Our target is a DUF1569 domain-containing protein from Acidobacteriota.

Here is the target sequence: MKSLFNPADRESLSHRLAALEPDAQRQWGKMDPAQMLKHCSIALGDLLGDRSVKQAFLGKLITPLIRGQIFGEKPFRRNSPTDPIYVVSDLQDFEAERTRLATLIDRVVQRGAAKTEGRVHPFFGRLSGDQWGRLIYKHFDHHLRQFGV

And here is the starting nanobody, numbered sequentially along the chain: QVQLVESGGGLVQAGGSLRLSCAVSGRTSSNLAVGWFRQAPGKEREFVAGILWRGDNTYVADSAKGRFTISRDNAKNSVYLQMDSLKPEDTALYYCAAAFFDVIVLFGGGKPYSYWGQGTQVTVSS

Computed backbone of the complex, before any changes:
């Protein structure tokens, strides 16, 4: 199982992030590399925030039915629409966004699985630290693949 | 597009049974979840039971576990909620819902595409 909390997997993601070019060709979706980096930062910012989060009510229908898919080894499927609140259209700051994402990743890793345990995802609900590590890895891996890295 | 039509609601005494049907029409896919939600007057809508359109995965909310069963008949493009041992607390407007989903979209804070029926009333007398 790949996980952000596994050092080798984190190093692999860090290498891939460093290889990302500001003009990399997207393989699917609508975001450019800087927009994708900011999108990933927003997702981690929600995890790192202190605000209480309740699960969206359609998550109660979907999440129990697909637990094997979301925590399994298979990569996520591509060509998914993103909620407009998480779609980023600002094109300015590739290097700033890469640095910001790296900082957020470091903060999540320093907290570790134990301090991430039981935090609530707005759609998937309460997750273990291990589940968070696996989901974050799969999400970041998906978007790196989106740009050929 | 998907359309959902509920049927099978009605008045029943406590301890009785009803079977709700949800006819699903339009394009479906492997990443479609179909389920039942309910809303009593003055209360928030709550999840009851769900099923994947493909595969055998089902899930029933704790409040209905052991009493309600969800099933699917793809030949009839229908999802069923068998409700047994009904209680007055089960009185609500029951909605069929269908959601097309993508795990990446959901993890990143996006939302599924969802479709809802008009609802069918279930009334359980004491």
């Amino acid at each position: 199982m790949k996980s952000l909390f596994n050092p080798a997997d984190r190093e692999s993601l860090s290498h891939r992030l460093a290889a990302l070019e500001p003009d990399a060709q997207r393989q699917w979706g609508k975001m450019d590399p800087a927009q994708m980096l900011k999108h990933c930062s927003i997702a981690l910012g929600d995890l790192l925030g202190d605000r209480s989060v309740k699960q969206a009510f359609l998550g109660k229908l979907i999440t129990p039915l697909i637990r094997g898919q979301i925590f399994g080894e298979k990569p996520f499927r591509r060509n998914s629409p993103t909620d407009p609140i998480y779609v980023v259209s600002d094109l300015q700051d590739f290097e700033a966004e890469r640095t910001r994402l790296a900082t957020l990743i470091d903060r999540v890793v320093q907290r570790g699985a134990a301090k991430t345990e039981g935090r609530v995802h707005p759609f998937f609900g309460r997750l273990s630290g291990d589940q968070w590590g696996r989901l974050i890895y799969k999400h970041f891996d998906h978007h790196l693949r989106q740009f050929g890295v | 597009q998907v359309q959902l039509v509920e049927s099978g609601g009605g008045l029943v005494q406590a301890g009785g049974s009803l079977r709700l049907s949800c006819a699903v029409s339009g394009r479906t896919s492997s990443n479609l979840a179909v389920g039942w939600f309910r809303q009593a007057p003055g209360k928030e809508r709550e999840f009851v039971a769900g099923i994947l359109w493909r595969g055998d995965n089902t899930y029933v909310a704790d409040s209905a576990k052991g009493r309600f069963t969800i099933s699917r008949d793809n030949a009839k493009n229908s999802v069923y909620l068998q409700m047994d041992s009904l209680k007055p607390e089960d009185t609500a407007l029951y909605y069929c819902a269908a959601a097309f989903f993508d795990v990446i979209v959901l993890f990143g804070g996006g939302k599924p595409y969802s479709y809802w029926g008009q609802g069918t009333q279930v009334t359980v007398s004491s």

All the structures and binding outcomes we will discuss are computational predictions, and none has been measured.

When F101N is applied to the starting design, our current lead, predicted binding stays about the same. F101, in the binder's CDR3 loop, rests against I62 and I66 on a target helix. Asparagine is smaller and polar, yet it keeps both contacts, although binder P112 loses touch with target I62. So an aromatic ring seems dispensable here. We keep the lead as it is.

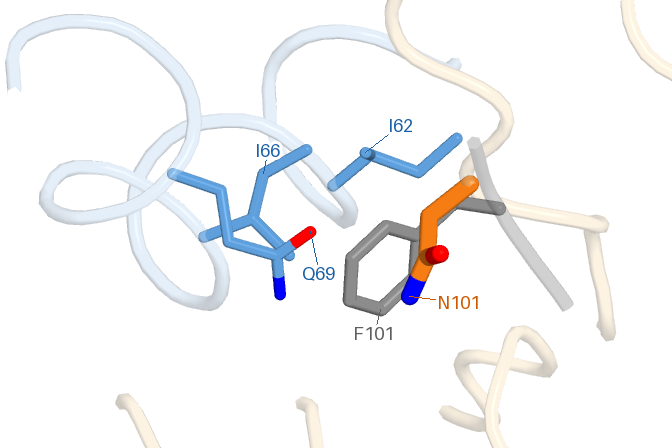
F101N beside target I62, I66 and Q69, with the old side chain in gray, the new one in orange and target residues in blue. Dashes in these pictures mark polar contacts in a single prediction; the description keeps to bonds found in a majority of the models.

Consider F101P together with G109S. Relative to the current lead, predicted affinity is lowered. The model cannot place this variant confidently, so we have no new contacts to inspect. Proline restricts the backbone where F101 met target I62 and I66, while serine replaces a flexible CDR3 glycine that had no stable contact. Either could disturb the loop, and we take neither forward.

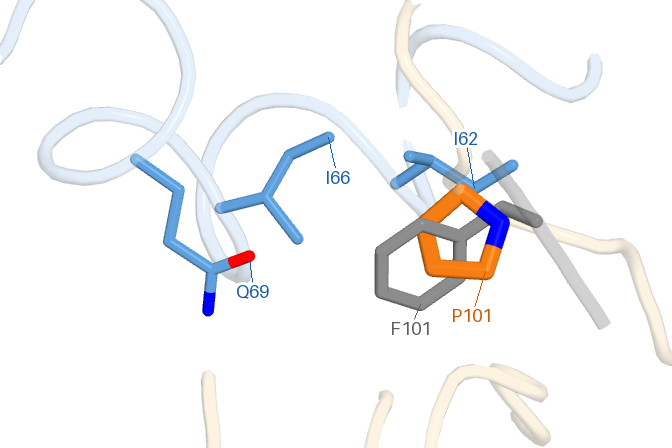
F101P, with target I62, I66 and Q69.

Once F101L is in the sequence on its own, affinity is expected to be lower. Leucine looks like a natural partner for target I62 and I66, but no reliable binding pose emerges. Since asparagine is tolerated, hydrophobicity alone cannot be what this position needs. Shape may matter, though the contacts do not tell us. F101 stays.

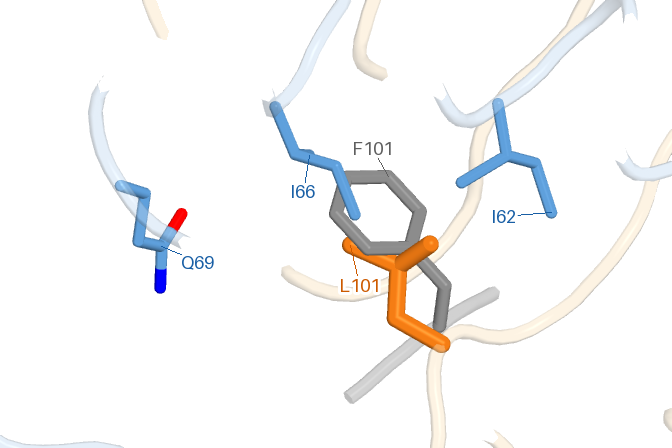
F101L, with target I62, I66 and Q69.

Next comes S114I, and the predicted outcome is essentially no change in affinity. This CDR3 serine only grazes target L58, and isoleucine packs against it properly. Meanwhile, binder A99 shifts from target I62 to L58, binder F37 loses L58, and binder P112 loses I62. The mutation appears to redistribute the packing with no net benefit, and we leave it behind.

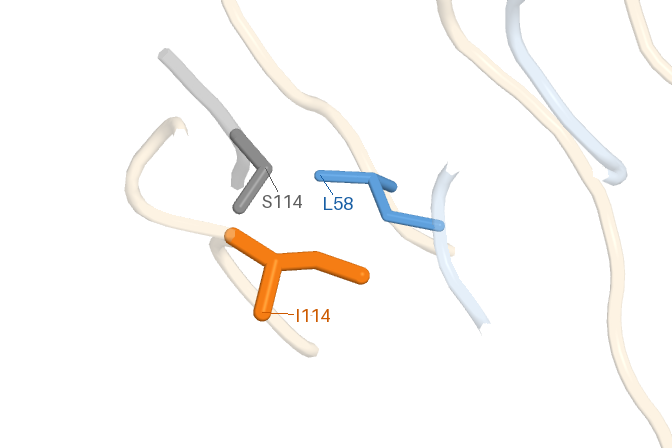
S114I, with target L58.

When we apply T58F, the modelled strength of binding holds steady. The binder's T58, in CDR2, just brushes target L65, and phenylalanine does no more than that. A larger hydrophobic group presumably has little to offer unless it reaches a surface it can cover. The lead is unchanged.

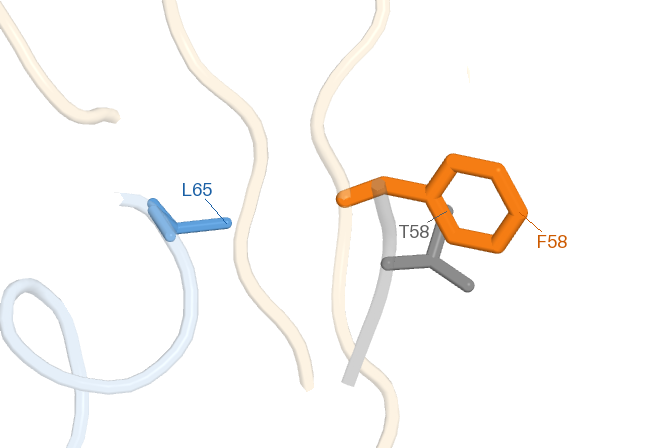
T58F, with target L65.

Now consider K111E. Predicted affinity is neither raised nor lowered. We have reversed a charge in CDR3, but neither lysine nor glutamate holds a stable contact with the target, which probably explains the indifference. Binder V105 picks up a contact with target I85, to no evident advantage. We keep the lysine.

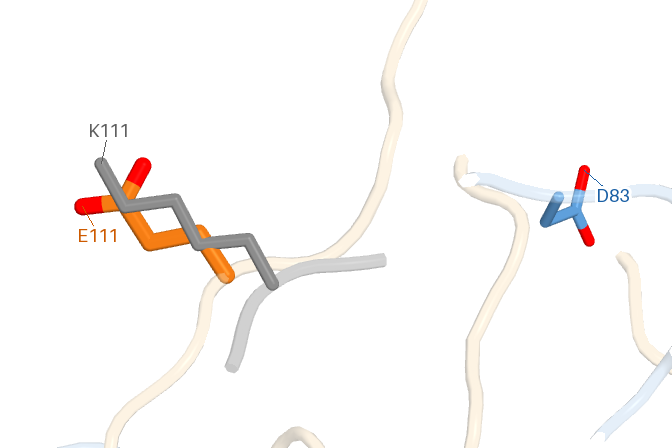
K111E, with target D83.

With V103N and I104N both in place, affinity is predicted to be lower. In the lead, these CDR3 residues form a hydrophobic pair: V103 lies against target I70 and F76, and I104 against target F76, H139 and H142. The variant has no trustworthy pose. Polar amides plausibly make poor partners for the F76 ring, but we cannot say which mutation is responsible. Both are dropped.

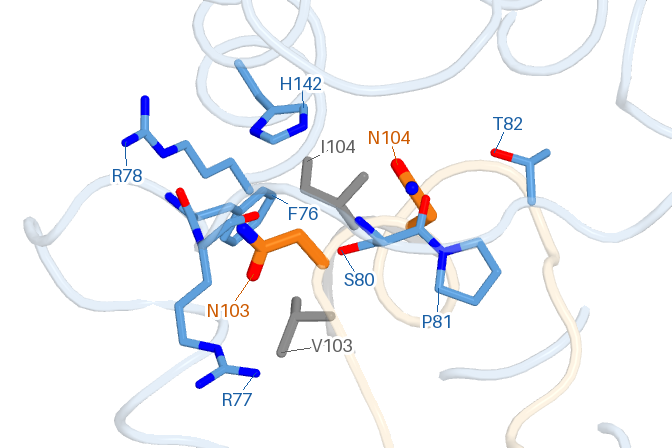
V103N and I104N laid onto the earlier design's pose, with target residues including F76, S80, P81 and H142.

We turn to G109Y, where the prediction is about the same affinity. The glycine has no lasting contact, whereas tyrosine reaches target D46 and P122. Binder L106 also gains a backbone hydrogen bond to target H121, and binder S114 takes up packing on target L58 as binder P112 lets go. There is apparently room for a ring here, but added contacts need not mean a better design. The glycine remains.

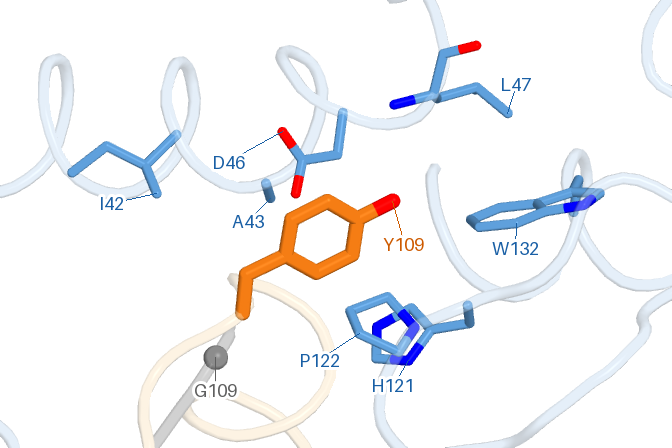
G109Y, with target residues including D46, H121 and P122.

When I104A is applied, binding should be much as before. Alanine still touches target F76 and H142, and in place of isoleucine's packing on target H139 there is a backbone hydrogen bond to it. Elsewhere, binder F37 loses target L58. I would infer that position 104 does not need bulk, perhaps because part of its role falls to the backbone. The lead keeps I104.

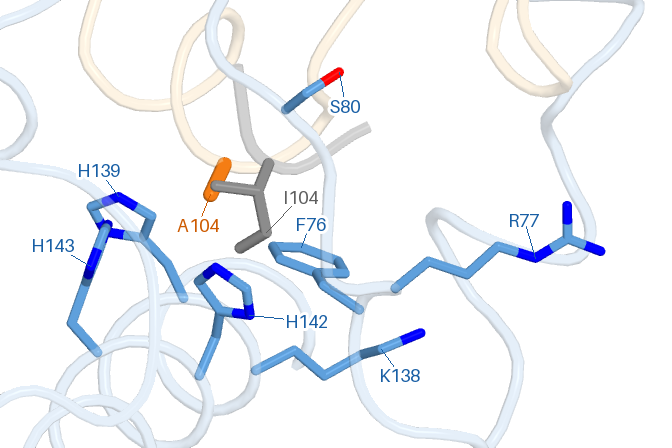
I104A, with target residues including F76, H139 and H142.

Take A99V. Against the current lead, computed affinity is about level. A99, at the start of CDR3, contacts target I62, and valine extends that to target L58 and L61. The chemistry matches this aliphatic face of the helix, yet covering more of it from here brings no advantage. We do not adopt it.

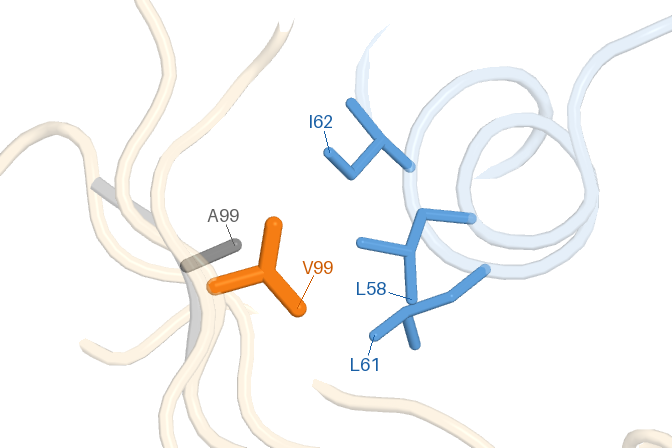
A99V, with target L58, L61 and I62.

Once L106G is introduced, expected affinity is lower. The leucine, in CDR3, sits against F123 and F124 on a target loop. Glycine removes that side chain and loosens the backbone, and the model no longer settles on a pose. A reasonable reading is that these two rings need a nonpolar partner. L106 is retained.

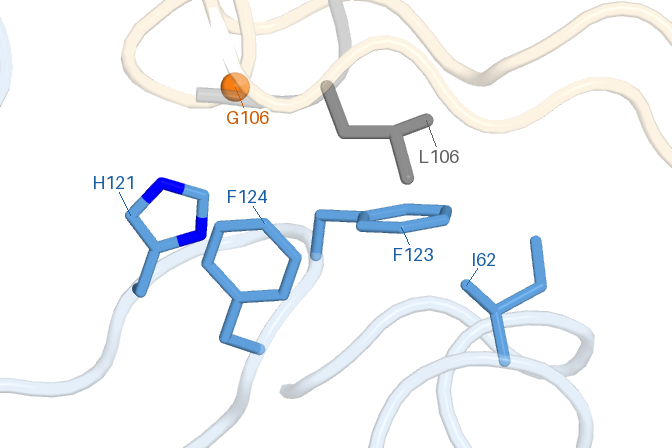
L106G, with target I62, H121, F123 and F124.

Next is A99G, and the predicted outcome is a gain of affinity. Where alanine packed on target I62, glycine only skims L58 and I62. Around it, binder A33 in CDR1 now reaches target I62, and the framework's E44 forms a salt bridge with target K54, while binder F37 loses L58 and binder P112 loses I62. Removing the methyl group may let the nanobody settle differently against the helix, which would fit with valine's extra packing being no help. This variant becomes the current lead.

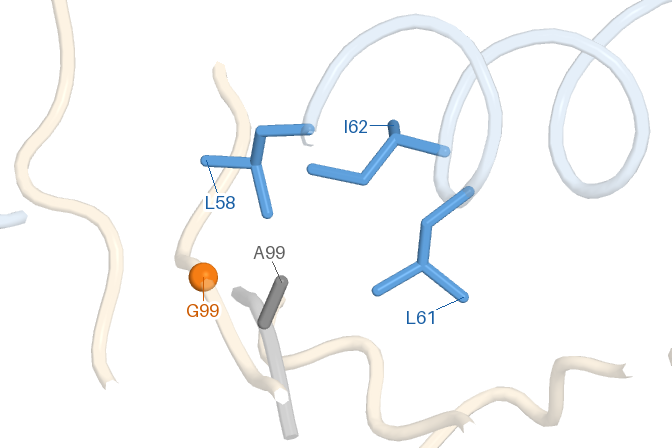
A99G, with target L58, L61 and I62.

When G99F and V105D are applied to that lead, binding is predicted to weaken sharply. No dependable pose is found. Phenylalanine puts a large ring where glycine sat close to target L58 and I62, and aspartate puts a charge where CDR3's V105 lay against target Y86. Crowding and the cost of burying a charge are both plausible, and this pair cannot separate them. We discard both.

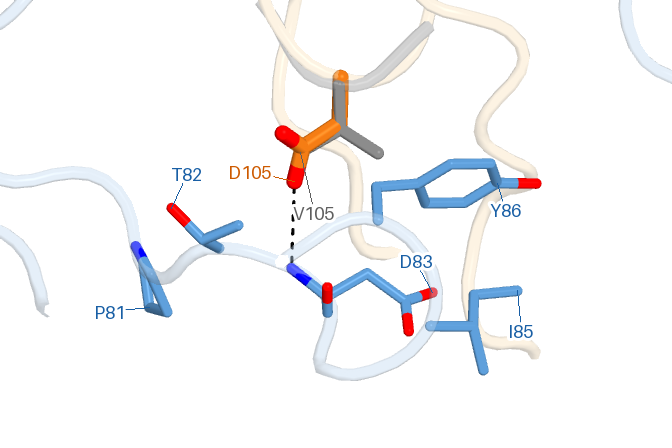
V105D, with target P81, T82, D83, I85 and Y86.

Consider F107L. Relative to the current lead, predicted affinity is raised. This CDR3 phenylalanine touches target A43, H121, F124, W132, L135, I136 and H139, and its backbone hydrogen-bonds to H121. Leucine keeps F124, L135 and H139, adds target F76, and gives up the rest, including the hydrogen bond. Binder V103 also loses target I70, and binder I104 loses target H139.

So the contacts thin out as the prediction improves, and they do not explain why. Perhaps a smaller, more flexible hydrophobic side chain fits this pocket with less strain. We carry F107L forward alongside A99G.

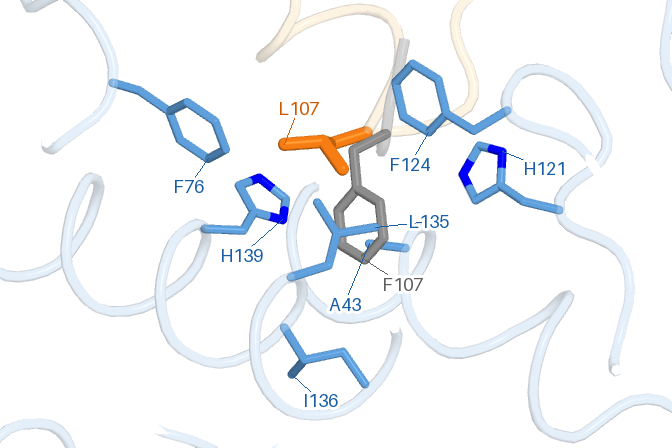
F107L, with target residues including F76, H121, F124, L135 and H139.

Once N31Y is added, affinity is expected to fall. The asparagine, in CDR1, has no persistent contact in the lead, and tyrosine packs on P81 in a target loop. Aromatic rings often pair well with proline, so this new contact does not account for the loss. We stay with N31.

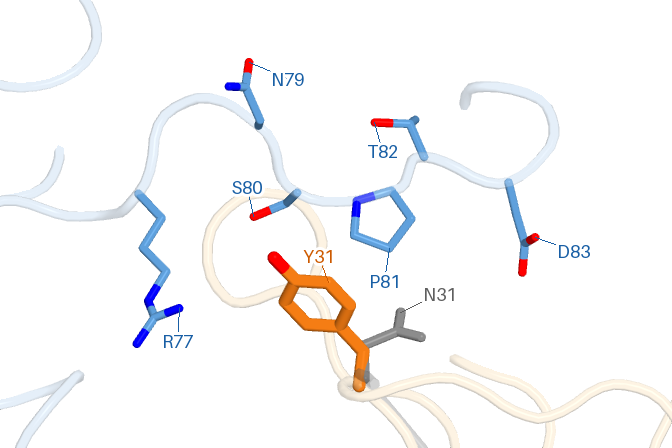
N31Y, with target P81 and its neighbors, including S80 and T82.

Now we have L52I with F101L, for which the prediction is a large loss of affinity. In the lead, CDR2's L52 contacts target L65, and F101 contacts I62 and I66 on the same helix. The variant cannot be placed with confidence. F101L was already unfavorable alone, and isoleucine's branch near the backbone may add a poor fit at L65. But the lead has changed since then and L52I is never tested alone, so its share is uncertain. Neither is kept.

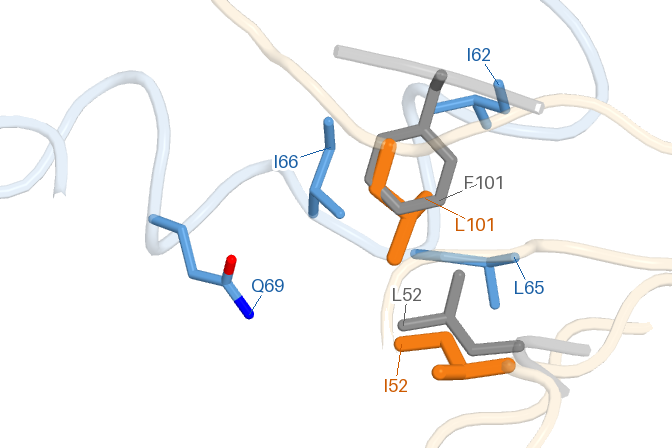
L52I and F101L, with target I62, L65, I66 and Q69.

When S30F and F100L are applied together, modelled binding weakens. Position 30, in CDR1, makes no stable contact as serine or as phenylalanine. In CDR3, F100 lightly touches target I62, and leucine loses even that, although binder P112 regains I62. These small shifts say little about the cause, which might lie in an exposed ring or in altered support for the loops. The lead stands.

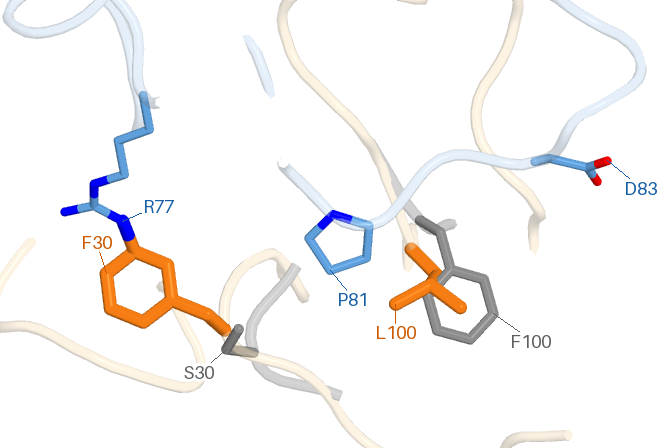
S30F and F100L, with target R77, P81 and D83.

Consider L106V together with Y113D. Predicted affinity is raised by a wide margin. Valine keeps leucine's contacts with target F123 and F124, preserving the nonpolar packing that glycine could not supply. Position 113, also in CDR3, only grazes target L58, whether as tyrosine or aspartate. Elsewhere, binder N31 now packs on target P81, and binder F37 on target K60. That suggests a subtle reseating of the nanobody, but we cannot credit either mutation alone. Both go into the lead.

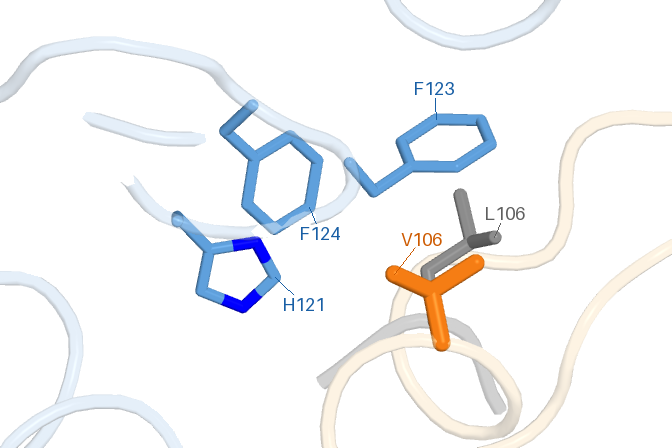
L106V, with target H121, F123 and F124.

That gives us the best design of the run, carrying A99G, L106V, F107L and Y113D. Its interface is modelled with confidence, and it is predicted to bind far better than the starting nanobody.

Here is its sequence: QVQLVESGGGLVQAGGSLRLSCAVSGRTSSNLAVGWFRQAPGKEREFVAGILWRGDNTYVADSAKGRFTISRDNAKNSVYLQMDSLKPEDTALYYCAAGFFDVIVVLGGGKPDSYWGQGTQVTVSS

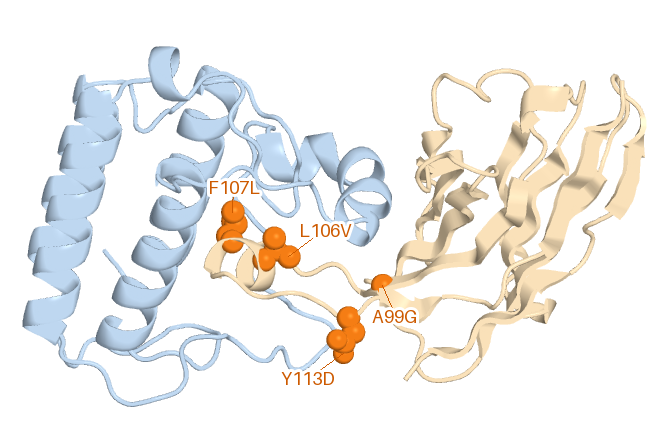
The whole final complex, with the target in pale blue, the binder in pale orange and the side chains that differ from the start as orange spheres.

So what does this target want from a binder? The predictions favor covering two largely hydrophobic surfaces. One is the helical stretch from target F57 to I66, met by binder A33, F37, R45, F47, L52, Y59, F101, S114 and W116. Binder N57 hydrogen-bonds to the backbone of target L65, and binder E44 pairs with target K54 nearby. Here the predictions favor glycine at binder position 99, and phenylalanine or asparagine over leucine at 101.

The other surface includes target F76, Y86, F123, F124, L135, H139 and H142, and it takes binder residues 103 to 107. The favored side chains are modest and aliphatic: valine at 103, 105 and 106, isoleucine at 104, where alanine is also tolerated, and leucine over phenylalanine at 107. Aspartate at 113 belongs to the best combination, though its own contribution is unknown.

The predictions argue against glycine at binder position 106 and tyrosine at 31. They also caution against polar or charged residues at 103 to 105, and against proline at 101 or a ring at 99, although those were only tried in paired mutations. Above all, they favor fit over bulk: larger side chains that reach more of this target never improve predicted binding in these variants, while every mutation we carry forward makes a side chain smaller.